# Nanobody contacts with a winged helix DNA-binding protein from Nevskiaceae

## The covered surface

The binder, a nanobody, covered a mostly helical face of the target, a winged helix DNA-binding protein from Nevskiaceae. Greasy and aromatic side chains lay at its centre, with arginines and acids among them and flexible loops at its edges. Structures and outcomes alike were computed, not measured, so everything said here about binding is a prediction.

Target sequence: MSPGHDKPAKRARSTVAPTGGALPAPISEAAKEFLDLFYPVHYKIGIGIEDALRGGRLSRHQVAILWLIRSAGEGGRTIPRKEIERSITRWFELRNSAISKTLRGMAREPLSLLEIREHPLSGREREVILTAKGAREIERMVDEGRRFIQTMVNHLSGTEATDGVHFLTRVSSVIDVVQPATKVSAGPPRRKAAKPR

Starting nanobody sequence: QVQLQESGGGLVQAGGSLRLSCAASGSVISEYNFGWYRQAPGKEREQVAGILSNGATVYADSVKGRFTISRDNDTVYLQMNSLKPEDTAVYYCAAKFYFIGFPGIPLEYWGQGTQVTVSS

Structure prediction before any mutation:
Amino acid sequence: MSPGHDKPAKRARSTVAPTGGALPAPISEAAKEFLDLFYPVHYKIGIGIEDALRGGRLSRHQVAILWLIRSAGEGGRTIPRKEIERSITRWFELRNSAISKTLRGMAREPLSLLEIREHPLSGREREVILTAKGAREIERMVDEGRRFIQTMVNHLSGTEATDGVHFLTRVSSVIDVVQPATKVSAGPPRRKAAKPR
Amino acid sequence: QVQLQESGGGLVQAGGSLRLSCAASGSVISEYNFGWYRQAPGKEREQVAGILSNGATVYADSVKGRFTISRDNDTVYLQMNSLKPEDTAVYYCAAKFYFIGFPGIPLEYWGQGTQVTVSS
């Protein structure tokens, strides 16, 4: 069975099982294939979406602040400055001084995407309010992000797209059940958490 | 800014039904994923059901076929049928929003919880 005796076409020796049948790999081998494919795909998609959202005009942090105001702000327009500091420092580990500088840059020309105002009821807490230009920039961000994903999906068959959504949905549910040790800050509010009065 | 309020808990006999509601407020709440979670005394909190912003649903094996999560605009429901004493817990509604292209820590909001007690 030496290698030199089975070289009629340099096809694998008989010790190489024909893998031409599209048989599923064993579960342990499927996990390896998922890791090998998922990481680079997920990374490239993430970069592509972030680039689309930034549009060659905005920094990563400016985009995140706009998303936060839209997603969690009152009317999608107004949010307490403390909430921006709280969320952004969790995501980017930025200091509050850097967040303040970013907000001022967004408020000044040429960007003029937001305004910073005193809190109307107490005067203690500043609010961050989107301008009309800021609201339009968010609309552009959403459209470009959607277009990037749609461009990729257009290269898939309908069945491939449906199977992909199903797969991601299933993985999302499994992750939540596994309860990884790296799960962060998820939890109900404390029963005894006092609302400030 | 996002606020969640559960209702519909209470005392019910085994085999009975309850419907939990989670009223949600927020400007883009339709883009949030929702989940019902429960925590029994001395146990870890567990996800019972989830509904993604695209309408897809997921269930824990322990409640499949008995519980149904659904959503109508700003309200998320959990229909609980064929209740068992082991379903006794505080049930929490949670809303999560994942920012595309950013760190994997979502915005996350929780209701205060509603007690469900199933007697034999």

Residues are numbered sequentially along each chain, not by an antibody scheme. In the starting model, the nanobody's third loop (CDR3) supplied most of the contacts. Its Phe97, Phe99 and Leu107 lay against the target's Trp67, Leu68, Ser71 and Trp91, while its Phe102 sat among the target's Arg60, Val63, Ala64 and Phe92. The first loop (CDR1) met the target's Arg70 and Ser71, and the second (CDR2) met Thr169 and Ser173.

## The first loop and the end of the third

Round 1 combined V28Y/E31G/P103S/E108Y. In the starting design, binder Val28 rested on the target's Arg70 and Ser71, and binder Glu31 formed a salt bridge with that same arginine. Pro103 only brushed the target's Trp91, and Glu108 skimmed the loop at Ser185 to Gly187. The variant ranked far worse, and the starting design remained the best design so far. The new side chains could not be placed reliably, so no new contacts can be described. Loss of the negative charge facing Arg70 probably contributed, but the four changes cannot be separated.

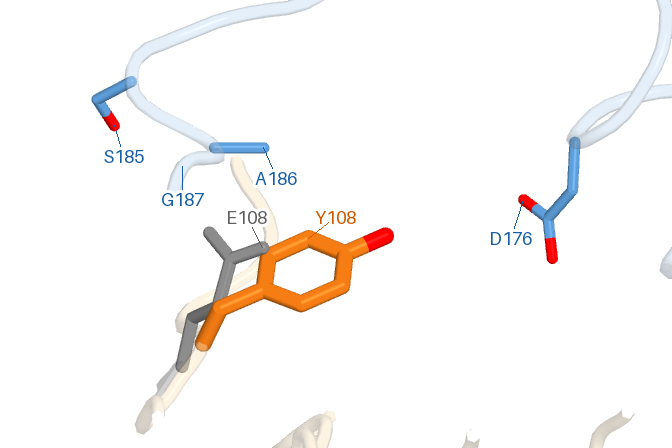
Close-up of E108Y laid onto the earlier design's pose, with the old side chain in gray, the new one in orange and the target's Asp176, Ser185, Ala186 and Gly187 in blue. In every panel, a dashed line is a polar contact in that particular model; a bond that most other predictions lack is treated as absent in the text.

Round 2 made one change, L107T. Binder Leu107 lay near the end of CDR3, against the target's Leu68 and Trp91. With threonine there, the modelled interaction got weaker, and the change was not kept. The position of Thr107 was uncertain. A likely reason is that threonine is smaller and more polar than leucine, and so suits a greasy site less well.

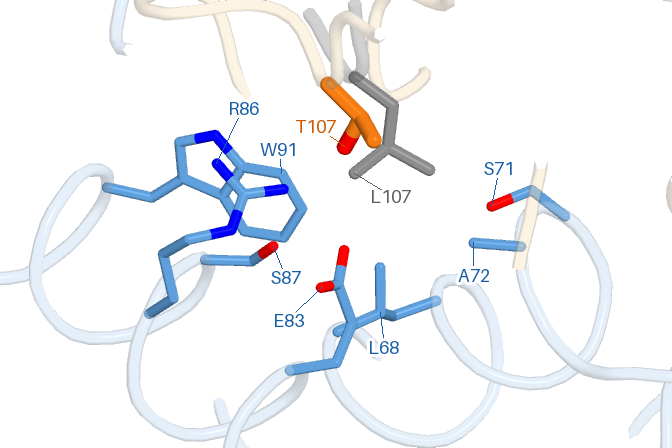
Close-up of L107T with target residues including Leu68, Ser71 and Trp91.

Round 3 changed the neighbouring residue, P106V. Pro106 had no steady contact with the target. The valine variant ranked far better and became the best design so far. Val106 itself only grazed the target's Trp91, but the pose shifted and binder Ile105 now also met the target's Phe92. These modest contacts do not fully explain so large a predicted gain.

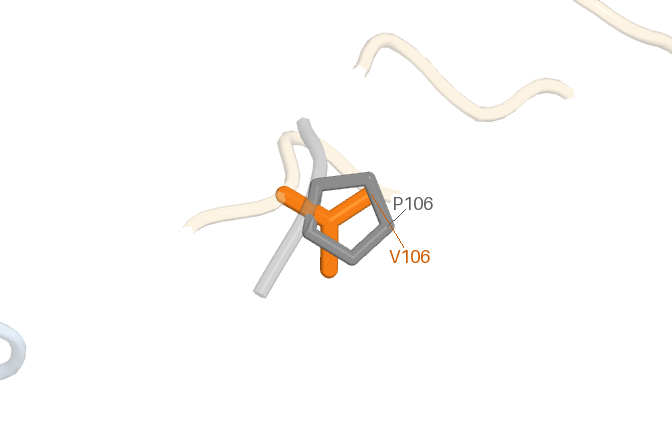
Close-up of P106V, where no target residue is close enough to be drawn.

## The second loop

Round 4 paired L52E/N54F. Binder Leu52 sat against the target's Thr169, and binder Asn54 made a hydrogen bond to the same threonine. This pair ranked far worse than the best design so far, which stayed in place. Neither new side chain had a dependable position. Phenylalanine cannot replace the hydrogen bond of asparagine's side chain, and glutamate puts a charge where a greasy residue had packed; either could have done the harm.

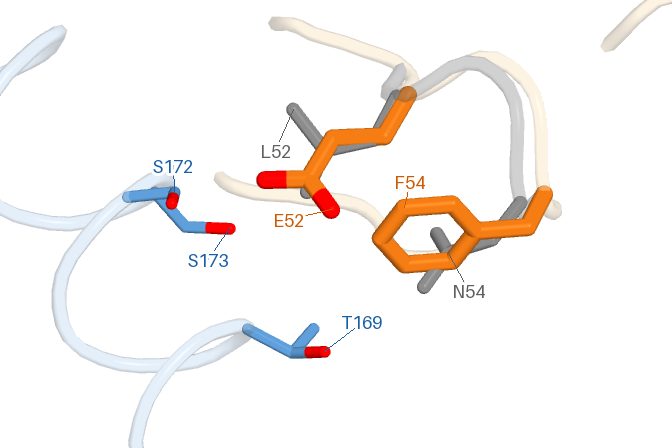
Close-up of L52E and N54F laid onto the earlier design's pose, with the target's Thr169, Ser172 and Ser173.

## The Leu107 site

Round 5 returned to binder Leu107, which in the best design so far touched the target's Leu68, Ser71 and Trp91. The change was L107F. It made the modelled interaction much weaker and was dropped. Phe107 still met Leu68 and Trp91, but it exchanged Ser71 for Ala72 as the pose shifted. The larger ring was probably a poor fit for the space leucine had filled.

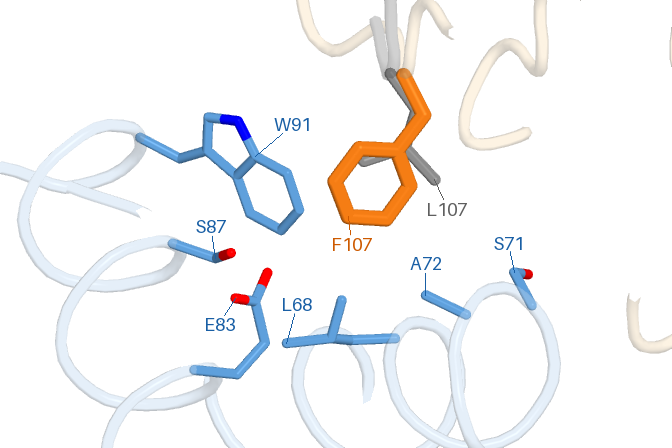
Close-up of L107F with target residues including Leu68, Ser71, Ala72 and Trp91.

Round 6 combined G101W/L107Y. Binder Gly101, near the tip of CDR3, came only lightly against the target's Ile49, Glu50, Leu53 and Arg60, while Leu107 kept the contacts just described. The result ranked far lower, leaving the best design so far unchanged. Neither aromatic side chain was placed with confidence. Added bulk is a plausible cause, though the pair does not show which site suffered more.

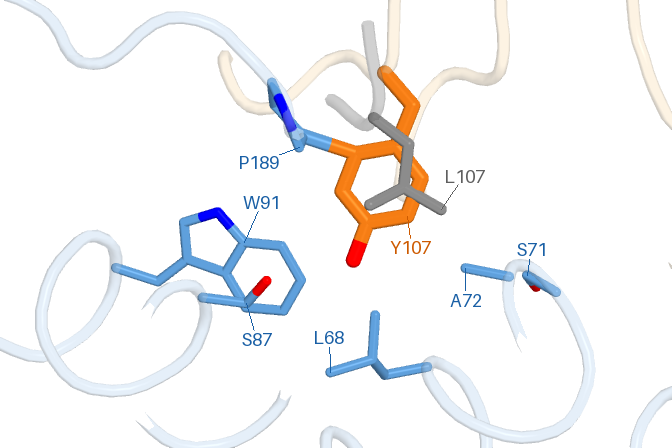
Close-up of L107Y with target residues including Leu68, Ser71, Ala72 and Trp91.

## The tip of the third loop

Round 7 tested I100V. Binder Ile100 packed against the target's Ile49 and Trp67. The variant ranked about level with the best design so far and was not carried forward. Val100 made only light contact with Ile49, Leu53 and Trp67, and the pose shifted. Valine is similar in character but smaller, which may be why the contacts thinned without a predicted cost.

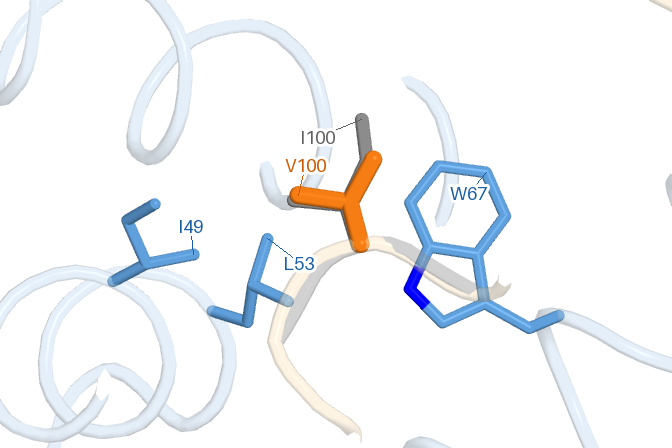
Close-up of I100V with the target's Ile49, Leu53 and Trp67.

Round 8 placed a different residue there and added a CDR2 change: T57D/I100P. Thr57 had only skimmed the target's Ser173, and Ile100 still leaned on Ile49 and Trp67. This variant ranked better and became the best design so far. Asp57 stayed at the edge of Ser173. Pro100 gave up Ile49 but kept its packing on Trp67, and its backbone hydrogen-bonded to that tryptophan; binder Leu52 also reached the target's Ser172. The new bond at Trp67 may have helped, but the two changes were not tested apart.

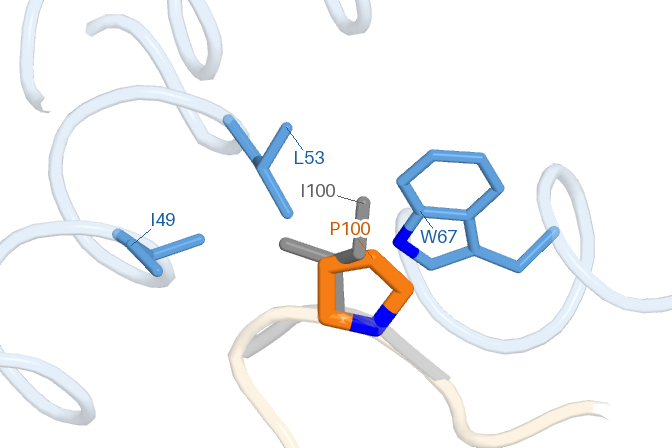
Close-up of I100P with the target's Ile49, Leu53 and Trp67.

Round 9 combined V58L/F97Y. Binder Val58 packed against the target's Ser173 and Val177, and binder Phe97 against Ser71. The predicted strength hardly moved, so the earlier design was retained. Tyr97 gained hydrogen bonds to the target's Trp67 and Arg70 and packed on Trp67 and Ser71. Leu58, however, lost Val177, Pro100 lost its backbone bond to Trp67, and binder Phe102 and Gln47 lost their contacts with Trp67 and Asp176. The gains and losses probably offset each other.

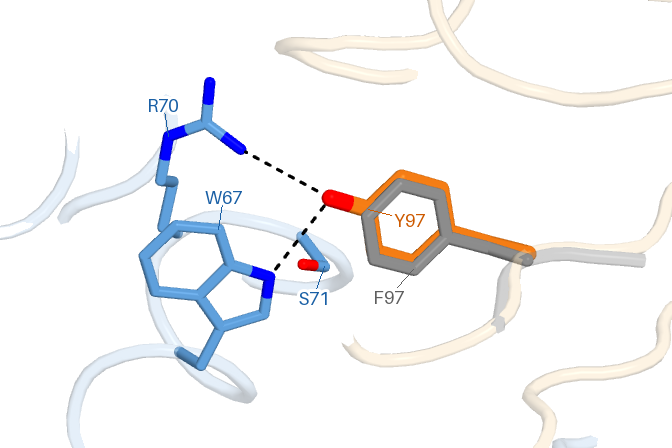
Close-up of F97Y with the target's Trp67, Arg70 and Ser71.

Round 10 made the single change F102Y. Phe102 was surrounded by the target's Arg60, Val63, Ala64, Trp67 and Phe92. Tyrosine ranked about the same, and the best design so far stood. It kept all of those contacts and added a hydrogen bond from its side chain to the backbone of Arg60. The aromatic ring probably supplied most of the value here, with the extra polar contact adding little.

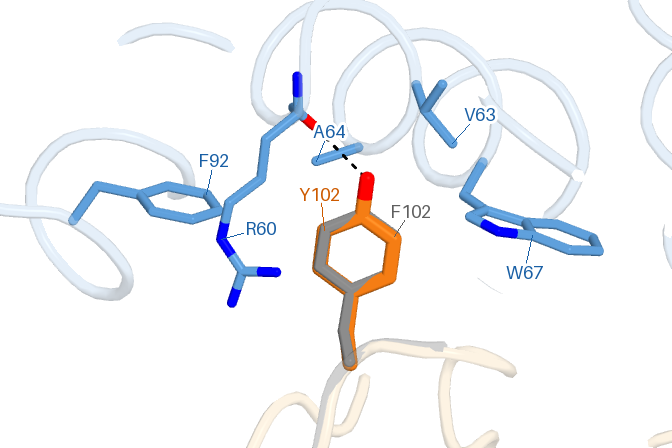
Close-up of F102Y with the target's Arg60, Val63, Ala64, Trp67 and Phe92.

## Changes spread across the loops

Round 11 joined S27L/V28I/Y59F/G101E. Binder Ser27 hydrogen-bonded to the backbone of the target's Arg70 and lay against Gly75, and Val28 covered Arg70 and Ser71. Tyr59 brushed Val177, and Gly101 brushed Gly46, Ile49 and Glu50. The set ranked far worse and was discarded. None of the four new side chains had a trustworthy position. Glutamate at 101 would bring a negative charge towards the target's Glu50, one possible cause among several.

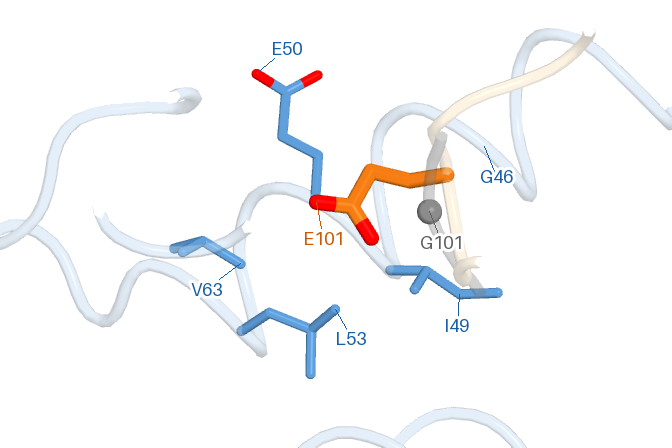
Close-up of G101E with target residues including Gly46, Ile49 and Glu50.

Round 12 brought together V28R/F99L/P103S/I105L. Val28 still covered the target's Arg70 and Ser71. Binder Phe99 packed among Ala64, Trp67, Leu68 and Trp91, Pro103 against His42, and Ile105 against Trp91 and Phe92. The modelled interaction became stronger, and this variant became the best design so far. Arg28 held its predecessor's contacts despite its like charge close to Arg70. Leu99 lost only Leu68, Leu105 kept both aromatic partners, and Ser103 just grazed His42.

The pose also shifted. Binder Gln1 now met the target's Pro80, Tyr32 met Ser71 and Phe97 met Trp67, while Ser27 lost its bond to the backbone of Arg70 and Gln47 lost Asp176. These added contacts may account for the gain, but no single change can be credited.

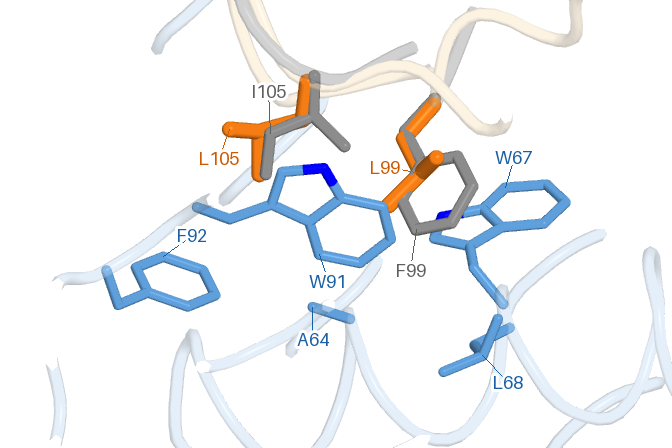
Close-up of F99L and I105L with the target's Ala64, Trp67, Leu68, Trp91 and Phe92.

Round 13 combined N54Q/Y59V/F97N/L107V. Asn54 hydrogen-bonded to the target's Thr169, Tyr59 grazed Val177, Phe97 packed on Trp67 and Ser71, and Leu107 on Leu68 and Trp91. The variant ranked far lower and was set aside. The new side chains had no reliable placement. Exchanging the aromatic Phe97 for polar asparagine beside Trp67 probably hurt, though its share cannot be isolated.

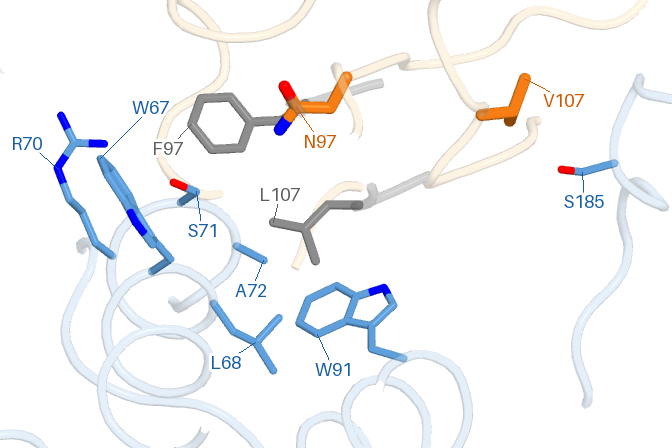
Close-up of F97N and L107V laid onto the earlier design's pose, with target residues including Trp67, Leu68, Ser71 and Trp91.

Round 14 combined Y32R/S103T/L107S/Y109H. Binder Tyr32 packed on the target's Ser71 and hydrogen-bonded to its backbone, while Ser103 skimmed His42. Leu107 covered Leu68 and Trp91, and Tyr109 packed on Ala72 and hydrogen-bonded to Glu83. Predicted binding became much weaker, so the best design so far remained. Arg32 kept the hydrogen bond but not the packing, and Thr103 still skimmed His42. Ser107 touched only Ser71 and Ala72, lightly, and His109 lost Glu83. Serine's small, polar side chain probably left the greasy site at 107 poorly filled, but the other changes may also have contributed.

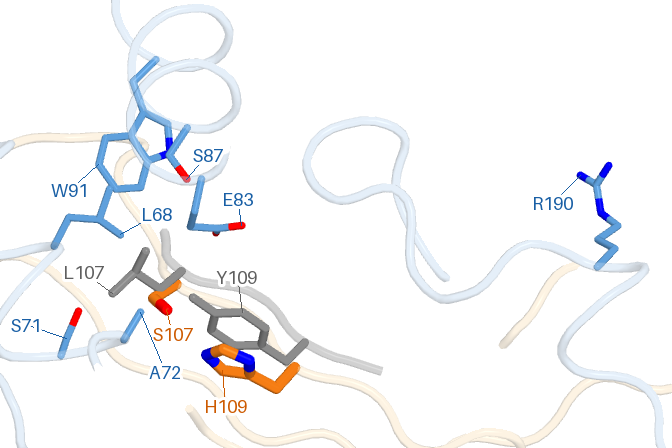
Close-up of L107S and Y109H with target residues including Leu68, Ala72, Glu83 and Trp91.

Round 15 paired L52T/L105S. Leu52 rested on the target's Thr169 and Ser172, and Leu105 on Trp91 and Phe92. The pair ranked worse and was not adopted. Thr52 only grazed Ser172, and Ser105 kept Trp91 but lost Phe92. Binder Glu108 also lost a hydrogen bond to Ser185, and Tyr109 its packing on Ala72, while Gln47 regained Asp176. Both replacements were smaller and more polar, which probably weakened the greasy packing.

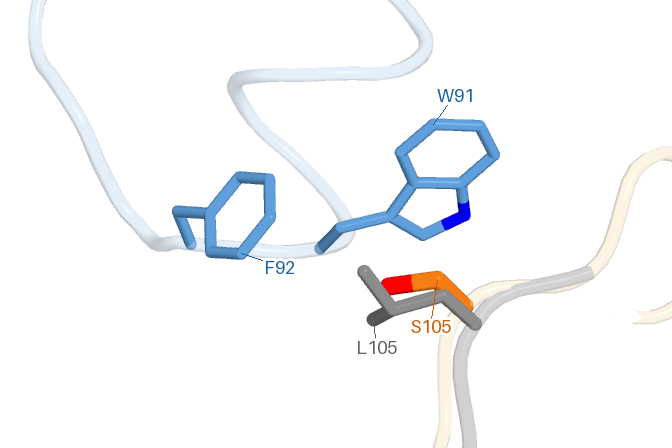
Close-up of L105S with the target's Trp91 and Phe92.

## The resulting interface

The best design overall was the one from round 12. It carried V28R, T57D, F99L, I100P, P103S, I105L and P106V, and it ranked far better than the starting design.

Final nanobody sequence: QVQLQESGGGLVQAGGSLRLSCAASGSRISEYNFGWYRQAPGKEREQVAGILSNGADVYADSVKGRFTISRDNDTVYLQMNSLKPEDTAVYYCAAKFYLPGFSGLVLEYWGQGTQVTVSS

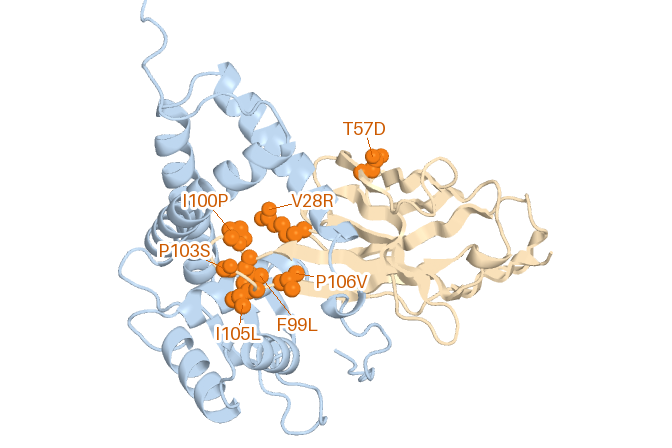
The whole final complex, with the target in pale blue, the binder in pale orange and the side chains that differ from the start as orange spheres.

## What this target wants from a binder

The predictions favored a greasy third loop over the target's Trp67, Leu68, Trp91 and Phe92. The clearest need was leucine at binder position 107: threonine and phenylalanine each ranked lower alone, and tyrosine, valine and serine appeared only in sets that did. Valine was clearly preferred to proline at 106, where its backbone hydrogen-bonded to the target's Arg90 and Trp91 in the final model.

Some nearby positions were more tolerant. An aromatic ring suited 102, as phenylalanine or tyrosine, and probably 97. Leucine was acceptable at 99 and 105, and position 100 accepted isoleucine, valine or proline.

Around this core, the models favored keeping Glu31 opposite the target's Arg70, Tyr32 against Ser71, Leu52 and Asn54 at Thr169, and Tyr109 near Glu83. The evidence is weaker here, because replacements at these positions were tried only in combination. The same doubt applies to Gly101, where tryptophan and glutamate both appeared in sets that ranked far worse. The predictions therefore advise against bulk or negative charge at 101, small polar residues in the greasy core, and any replacement of Leu107.